# Side-chain swaps in a minibinder against a Bifidobacterium ESAT-6-like protein

A tryptophan on a loop stands out in the otherwise helical binding site of this ESAT-6-like protein from Bifidobacterium. All structures and binding outcomes here are computed predictions, not measurements.

Target sequence: MAEKIAAGEGALEKGAVAVENARVGIDQRIKDIESKMGELGSFWKGDAATSYNALMMAWQQKANDLNRILNDLRDNIRGTAKDQAANEADNQSQTSRLQALLG

Starting binder, 89 residues: MSEEEIDEEAREIERRLDEGDASPELGIALMEALFALIVYSVELTARLSASGSDDAEEYDRPFEFLNRLYDRYIDLEDRMIELMKKANS

Modelled complex:
Amino acid sequence: MAEKIAAGEGALEKGAVAVENARVGIDQRIKDIESKMGELGSFWKGDAATSYNALMMAWQQKANDLNRILNDLRDNIRGTAKDQAANEADNQSQTSRLQALLG
Amino acid sequence: MSEEEIDEEAREIERRLDEGDASPELGIALMEALFALIVYSVELTARLSASGSDDAEEYDRPFEFLNRLYDRYIDLEDRMIELMKKANS
């Protein structure tokens, strides 16, 4: 099993594993999208191709941000009992950042 | 952007592909829809974490939502690539 799920039990650890599994799946889907969009963009030329490729590069940076956010969320869930105040502030910051990306 | 808006956009893209549209504009719309879908799924996960949820099954739901619509959007992307390959073959 990826990420070596411990034999121990705990709703928080199971949640963190679920988030890590989602992160891996989302990362793979982002890579698949980027590959397919790159292939599609190769059929266009001129200003259209330049605009399309610039958009892909901008989304690649956002994809890196998404990965970091999911890593931090996974770690925050695992670390809640050790540092609850820092985890809550960090979670709220990440939610606001995601809303800005959508908006 | 809501789940309903994401799904309705998929229907509109599909309609334009059925009519043979493979323009850069449609490609941009498709890319934006796919990334919006992914970002929305991550936002739902972040909201669960911020709420302090300790229910592991709840953390699966944003990913299940993503999977349901992702395959539809990827199929649309593949159709568009196929149209472009035919036009350039």

Each step alters the current lead, the best design so far. Swapped residues belong to the binder, and the residues they contact belong to the target.

## 1. G27W/E32A/D54K

On binder helix 2, Gly27 grazes Met37, Leu40, Trp44 and Tyr52, and Glu32 touches Leu55. Loop residue Asp54 meets Ala11 and Leu12. Predicted affinity falls far below that of the starting design. Trp27 hydrogen-bonds to Tyr52, but binder Met31 loses Tyr52 and Leu55, suggesting that the indole crowds existing packing.

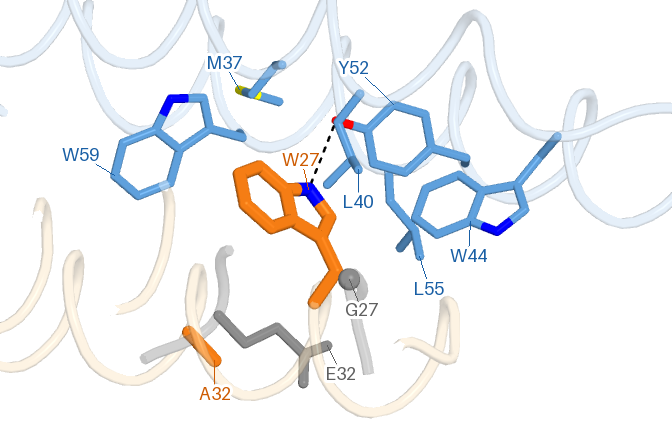
G27W/E32A near target Trp44, Tyr52 and Leu55, with old side chains gray, new ones orange and target residues blue. These views use one predicted model apiece and draw its polar contacts as dashes; the discussion ignores those that don't recur across predictions.

## 2. I28P/R47Y/M84A

Ile28 rests on Tyr52 and Leu55, Arg47 grazes Gln99, and Met84, on helix 3, touches Phe43. In modelled binding, this is a large setback. Pro28 loses Tyr52, Tyr47 has no lasting contact, and Ala84 keeps Phe43. Proline may distort helix 2, while alanine offers less nonpolar surface.

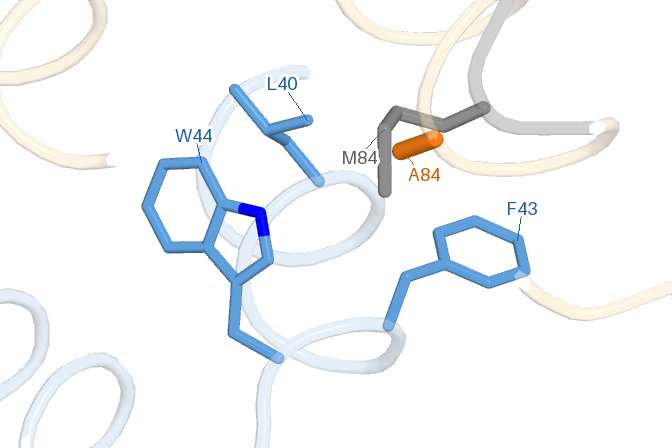
M84A beside target Leu40, Phe43 and Trp44.

## 3. F35Y/L44A/M84L

Phe35 lies against Ile33 and Trp59, Met84 touches Phe43, and Leu44 has no stable partner. These swaps help predicted binding and are carried forward. Tyr35 adds Ala63, Leu84 adds Trp44, and Ala44 stays out of contact. Fuller packing around the target's tryptophans may explain the gain, though no swap is isolated.

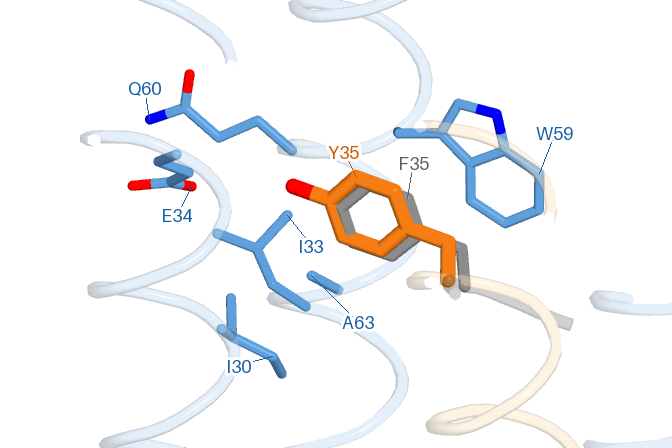
F35Y beside target Ile33, Trp59 and Ala63.

## 4. G27F/E32W/E77Q

Gly27 skims Leu40, Trp44 and Tyr52, Glu32 grazes Trp59, and Glu77, on helix 3, touches Lys36 and Met37. Computed binding is far worse than the current lead's. Both new rings find partners, while Gln77 keeps only Lys36. Binder Met31 loses Tyr52 and Met56, again suggesting crowding.

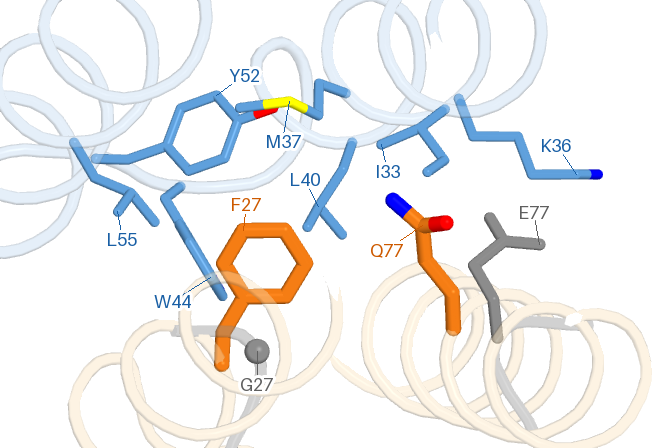
E77Q and G27F with target Lys36, Leu40, Trp44 and Tyr52.

## 5. I28V/Y35M/K85D

Ile28 touches Leu55, Tyr35 spans Ile33, Trp59 and Ala63, and Lys85 rests on Phe43. Predicted recognition of the target is poorer in this variant. Val28 and Asp85 keep their partners, but Met35 trades Ile33 and Ala63 for Lys62. Losing the ring may hurt, as may placing an acid near target Glu39.

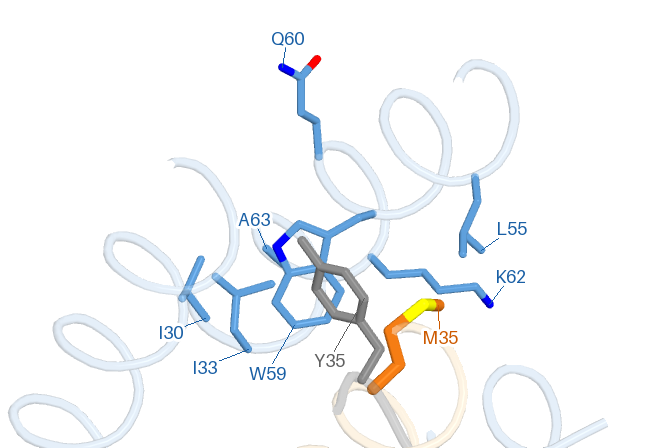
Y35M among target Ile33, Trp59, Lys62 and Ala63.

## 6. Y35F/V42I/K85R

Tyr35 and Lys85 change again, along with Val42, which contacts Ile26, Leu66, Leu70 and Leu98. The set is predicted to underperform the current lead. Ile42 keeps those partners and Arg85 gains a salt bridge to Glu39, but Phe35 holds only Trp59. The tyrosine hydroxyl may help seat the ring.

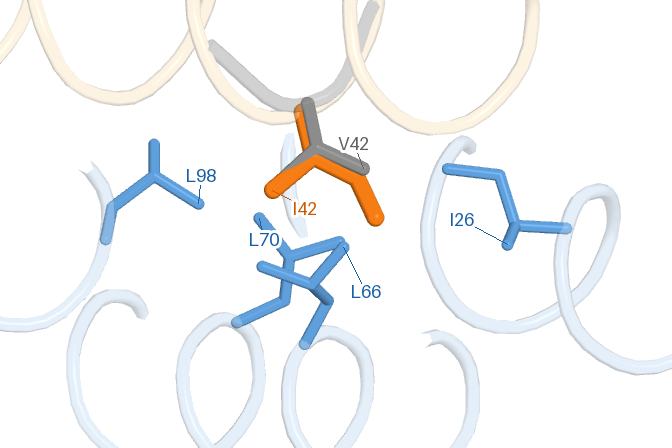
V42I among target Ile26, Leu66, Leu70 and Leu98.

## 7. L30F/I74L/K85Y

Leu30 touches Met37 from helix 2, while Ile74 and Lys85 meet Lys36 and Phe43, respectively, from helix 3. Expected affinity trails that of the current lead. Each new side chain keeps its partner, so direct contacts do not explain the drop. Nearby, binder Leu34 loses Met37, possibly displaced by the larger Phe30.

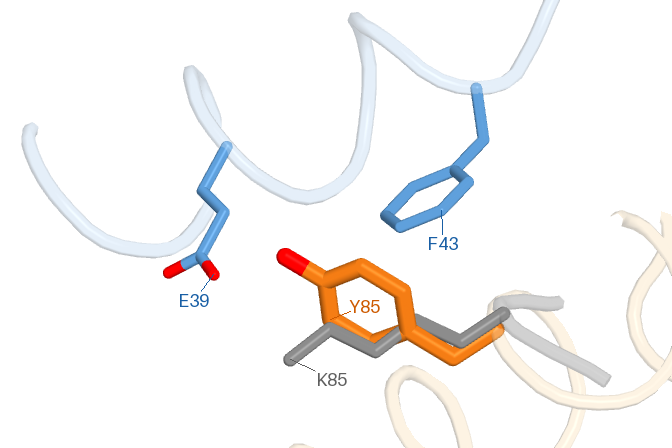
K85Y beside target Glu39 and Phe43.

## 8. P24K/E77S/L84K

Pro24 sits against Trp44 and Ala48, Glu77 against Lys36 and Met37, and Leu84 against Phe43 and Trp44. For predicted binding, this is a large loss. Lys24 keeps its partners, Ser77 hardly reaches the target, and Lys84 loses Trp44. Charged side chains probably suit this aromatic patch poorly.

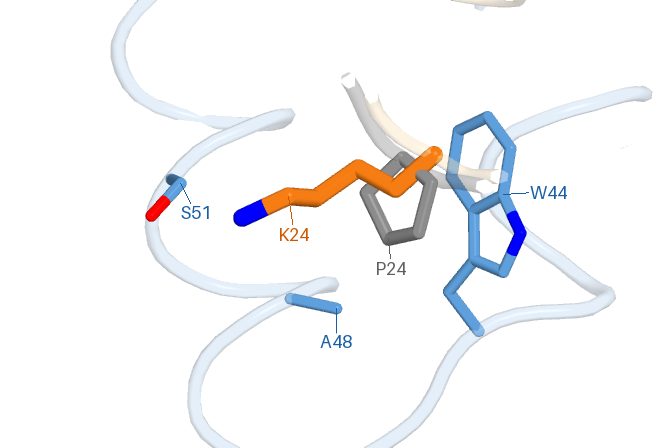
P24K beside target Trp44, Ala48 and Ser51.

## 9. I28L/L34Y/M80F

Ile28 contacts Leu55, Leu34 contacts Ile33 and Met37, and Met80 contacts Leu40 and Trp44. The swaps leave modelled binding about unchanged and are not kept. In a shifted pose, Leu28 moves to Ser51, Tyr34 adds a backbone hydrogen bond to Trp59, and Phe80 retains its partners. Losses elsewhere may offset the gains.

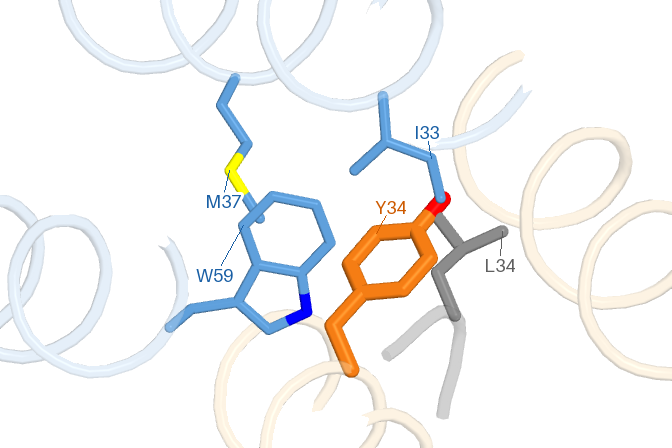
L34Y with target Ile33, Met37 and Trp59.

## 10. L30F/E32Q/S49D

Along helix 2, Leu30 touches Met37, Glu32 grazes Trp59, and Ser49 touches Leu73 and hydrogen-bonds to Asn91. Predicted binding is far weaker than the current lead's. Phe30 keeps Met37, Gln32 has no lasting contact, and Asp49 loses the hydrogen bond. An unpaired charge against target Leu73 may contribute.

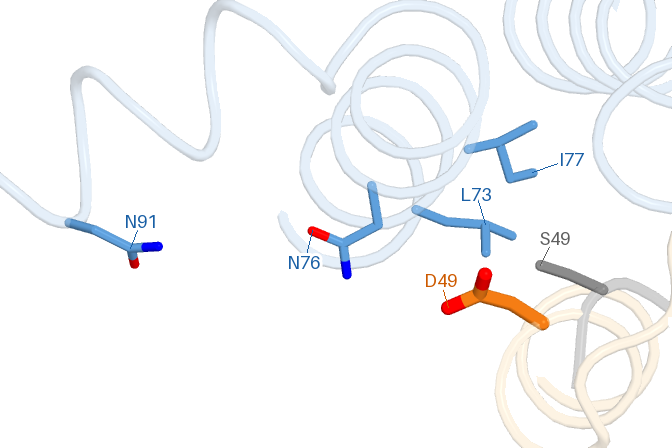
S49D near target Leu73, Ile77 and Asn91.

## 11. I38M/A46L/A56V

Ile38 meets Ile26, Arg29, Ile30 and Ile33. Ala46 skims Leu73, Thr95 and Leu98, and Ala56 skims Lys14 and Ala18. Computed recognition roughly equals that of the current lead, which stays. Met38 reaches Trp59 but loses Ile26 and Arg29, Leu46 gains packing that includes Ile69 and Leu73, and Val56 makes no stable contact. The changes appear to cancel.

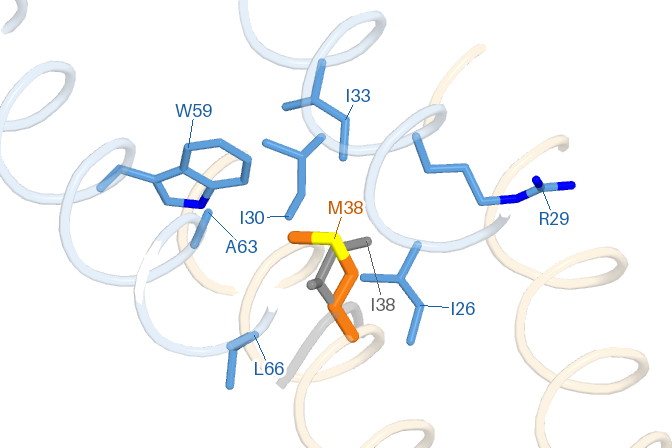
I38M among target Ile26, Ile30, Ile33 and Trp59.

## 12. G27M/V39Y/S49Y

Gly27 lies near Leu40, Trp44 and Tyr52, Val39 touches Leu102, and Ser49 engages Leu73 and Asn91. This set is predicted to underperform by a wide margin. The pose shifts, with Met27 on Leu40 and Tyr52, Tyr39 on Leu66, and Tyr49 on Asn76 and Ile77. Binder Met31 loses Tyr52, as with every replacement of Gly27, which points to limited room.

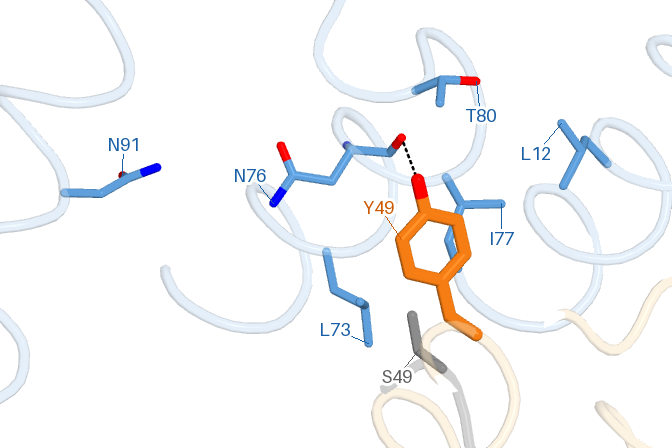
S49Y near target Leu73, Asn76, Ile77 and Asn91.

## 13. I38T/R61G/E77Q

Ile38 contacts Ile26, Arg29, Ile30 and Ile33, while Arg61 has no stable partner. Glu77 touches Lys36 and Met37, close to the target's like-charged Glu39. Predicted affinity exceeds that of the current lead, and the swaps are kept. In a new pose, Thr38 hydrogen-bonds to Trp59 and meets Lys62, Ala63 and Leu66, while Gln77 bonds to the backbone of Ile33. These bonds and relief of charge repulsion plausibly help, but their contributions cannot be separated.

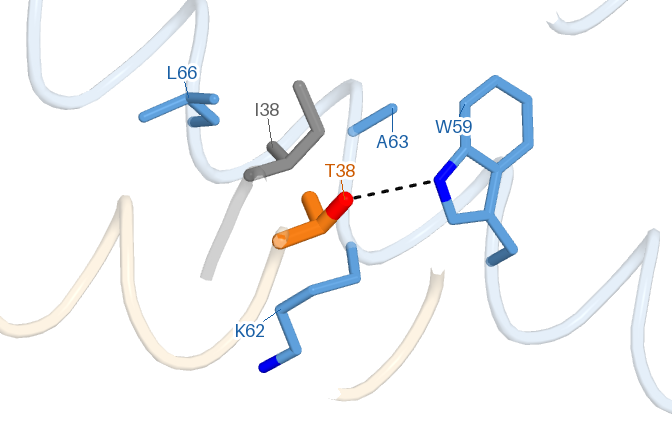
I38T with target Trp59, Lys62, Ala63 and Leu66, the old binder overlaid on the new pose.

## 14. T45V/D54E/Q77G

Thr45 touches Ile69 and Leu70, Asp54 touches Leu12, and Gln77 engages Ile33, Lys36 and Leu40. Modelled binding declines. The pose moves, placing Val45 on Val19, Ala22 and Leu70, and Glu54 on Ala11. Binder positions 77 and 38 both lose their hydrogen bonds, a likely cost, and glycine may also loosen helix 3.

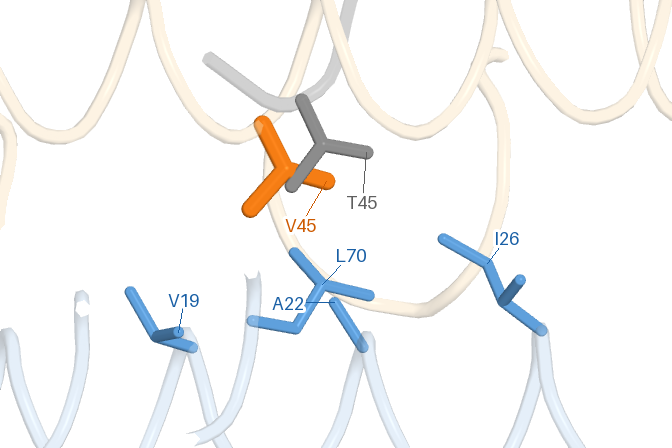
T45V with target Val19, Ala22 and Leu70, the old binder overlaid on the new pose.

## 15. S49Q/M80F/K85R

Ser49 now only grazes Leu73, Met80 rests on Leu40 and Trp44, and Lys85 forms a salt bridge with Glu39. The swaps hardly change predicted binding and are not kept. Gln49 reaches Leu73, while Phe80 and Arg85 preserve the existing contacts, probably because each retains the same kind of chemistry.

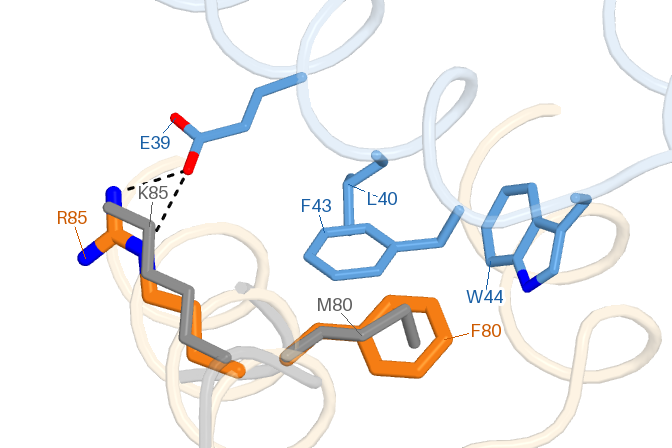
M80F/K85R beside target Glu39, Leu40, Phe43 and Trp44.

## 16. I28K/Y70Q/N88H

Ile28 touches Tyr52 and Leu55. On helix 3, Tyr70 touches Arg29, Ile30 and Ile33, and Asn88 touches Phe43. Expected binding is on par with that of the current lead, which stays. Lys28 adds Ser51, His88 keeps Phe43, and Gln70 loses Ile30 but hydrogen-bonds to the backbone of Ile26. Enough packing apparently survives.

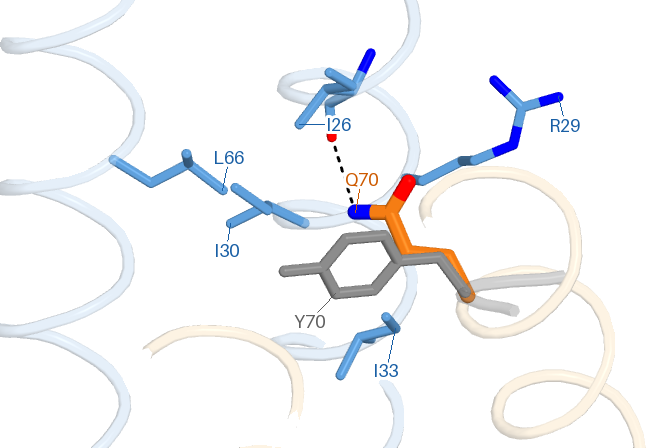
Y70Q near target Ile26, Arg29, Ile30 and Ile33.

## The final design and what the target favors

The best design comes from step 13 and combines F35Y/L44A/M84L with I38T/R61G/E77Q. Its predicted binding is far better than the starting design's, and its interface is modelled with confidence.

Final sequence: MSEEEIDEEAREIERRLDEGDASPELGIALMEALYALTVYSVEATARLSASGSDDAEEYDGPFEFLNRLYDRYIDLQDRMIELLKKANS

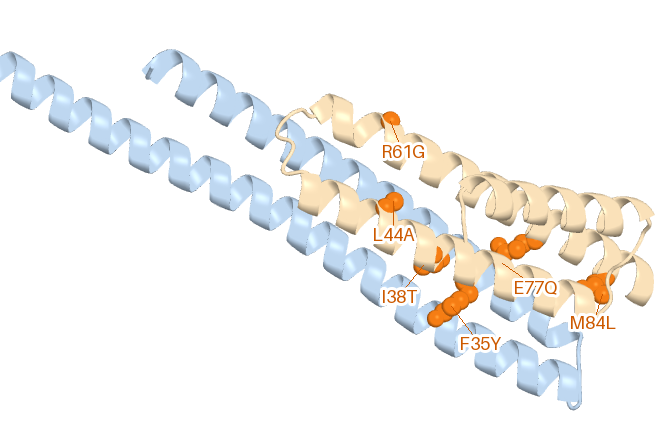
The final complex, with the target pale blue, the binder pale orange and side chains that differ from the start as orange spheres.

On binder helix 2, the predictions favor nonpolar Met31 and Leu34 against target Met37, tyrosine at 35 against Trp59, and a small hydrogen-bonding threonine at 38. On helix 3, they favor neutral glutamine at 77 and hydrophobic side chains at 80 and 84 against target Leu40, Phe43 and Trp44. Binder Tyr59 and Phe63 cover target Val19, while binder Asp71, Asp78 and Lys85 pair with target Arg29, Lys36 and Glu39, respectively.

Because the swaps come in groups, each single-position preference is an inference. The predictions argue against bulk at binder position 27, proline at 28, phenylalanine at 30, aspartate or tyrosine at 49, very short side chains at 77, and lysine at 24 or 84. They favor a close fit around the target's tryptophans, with polar groups placed where they find partners.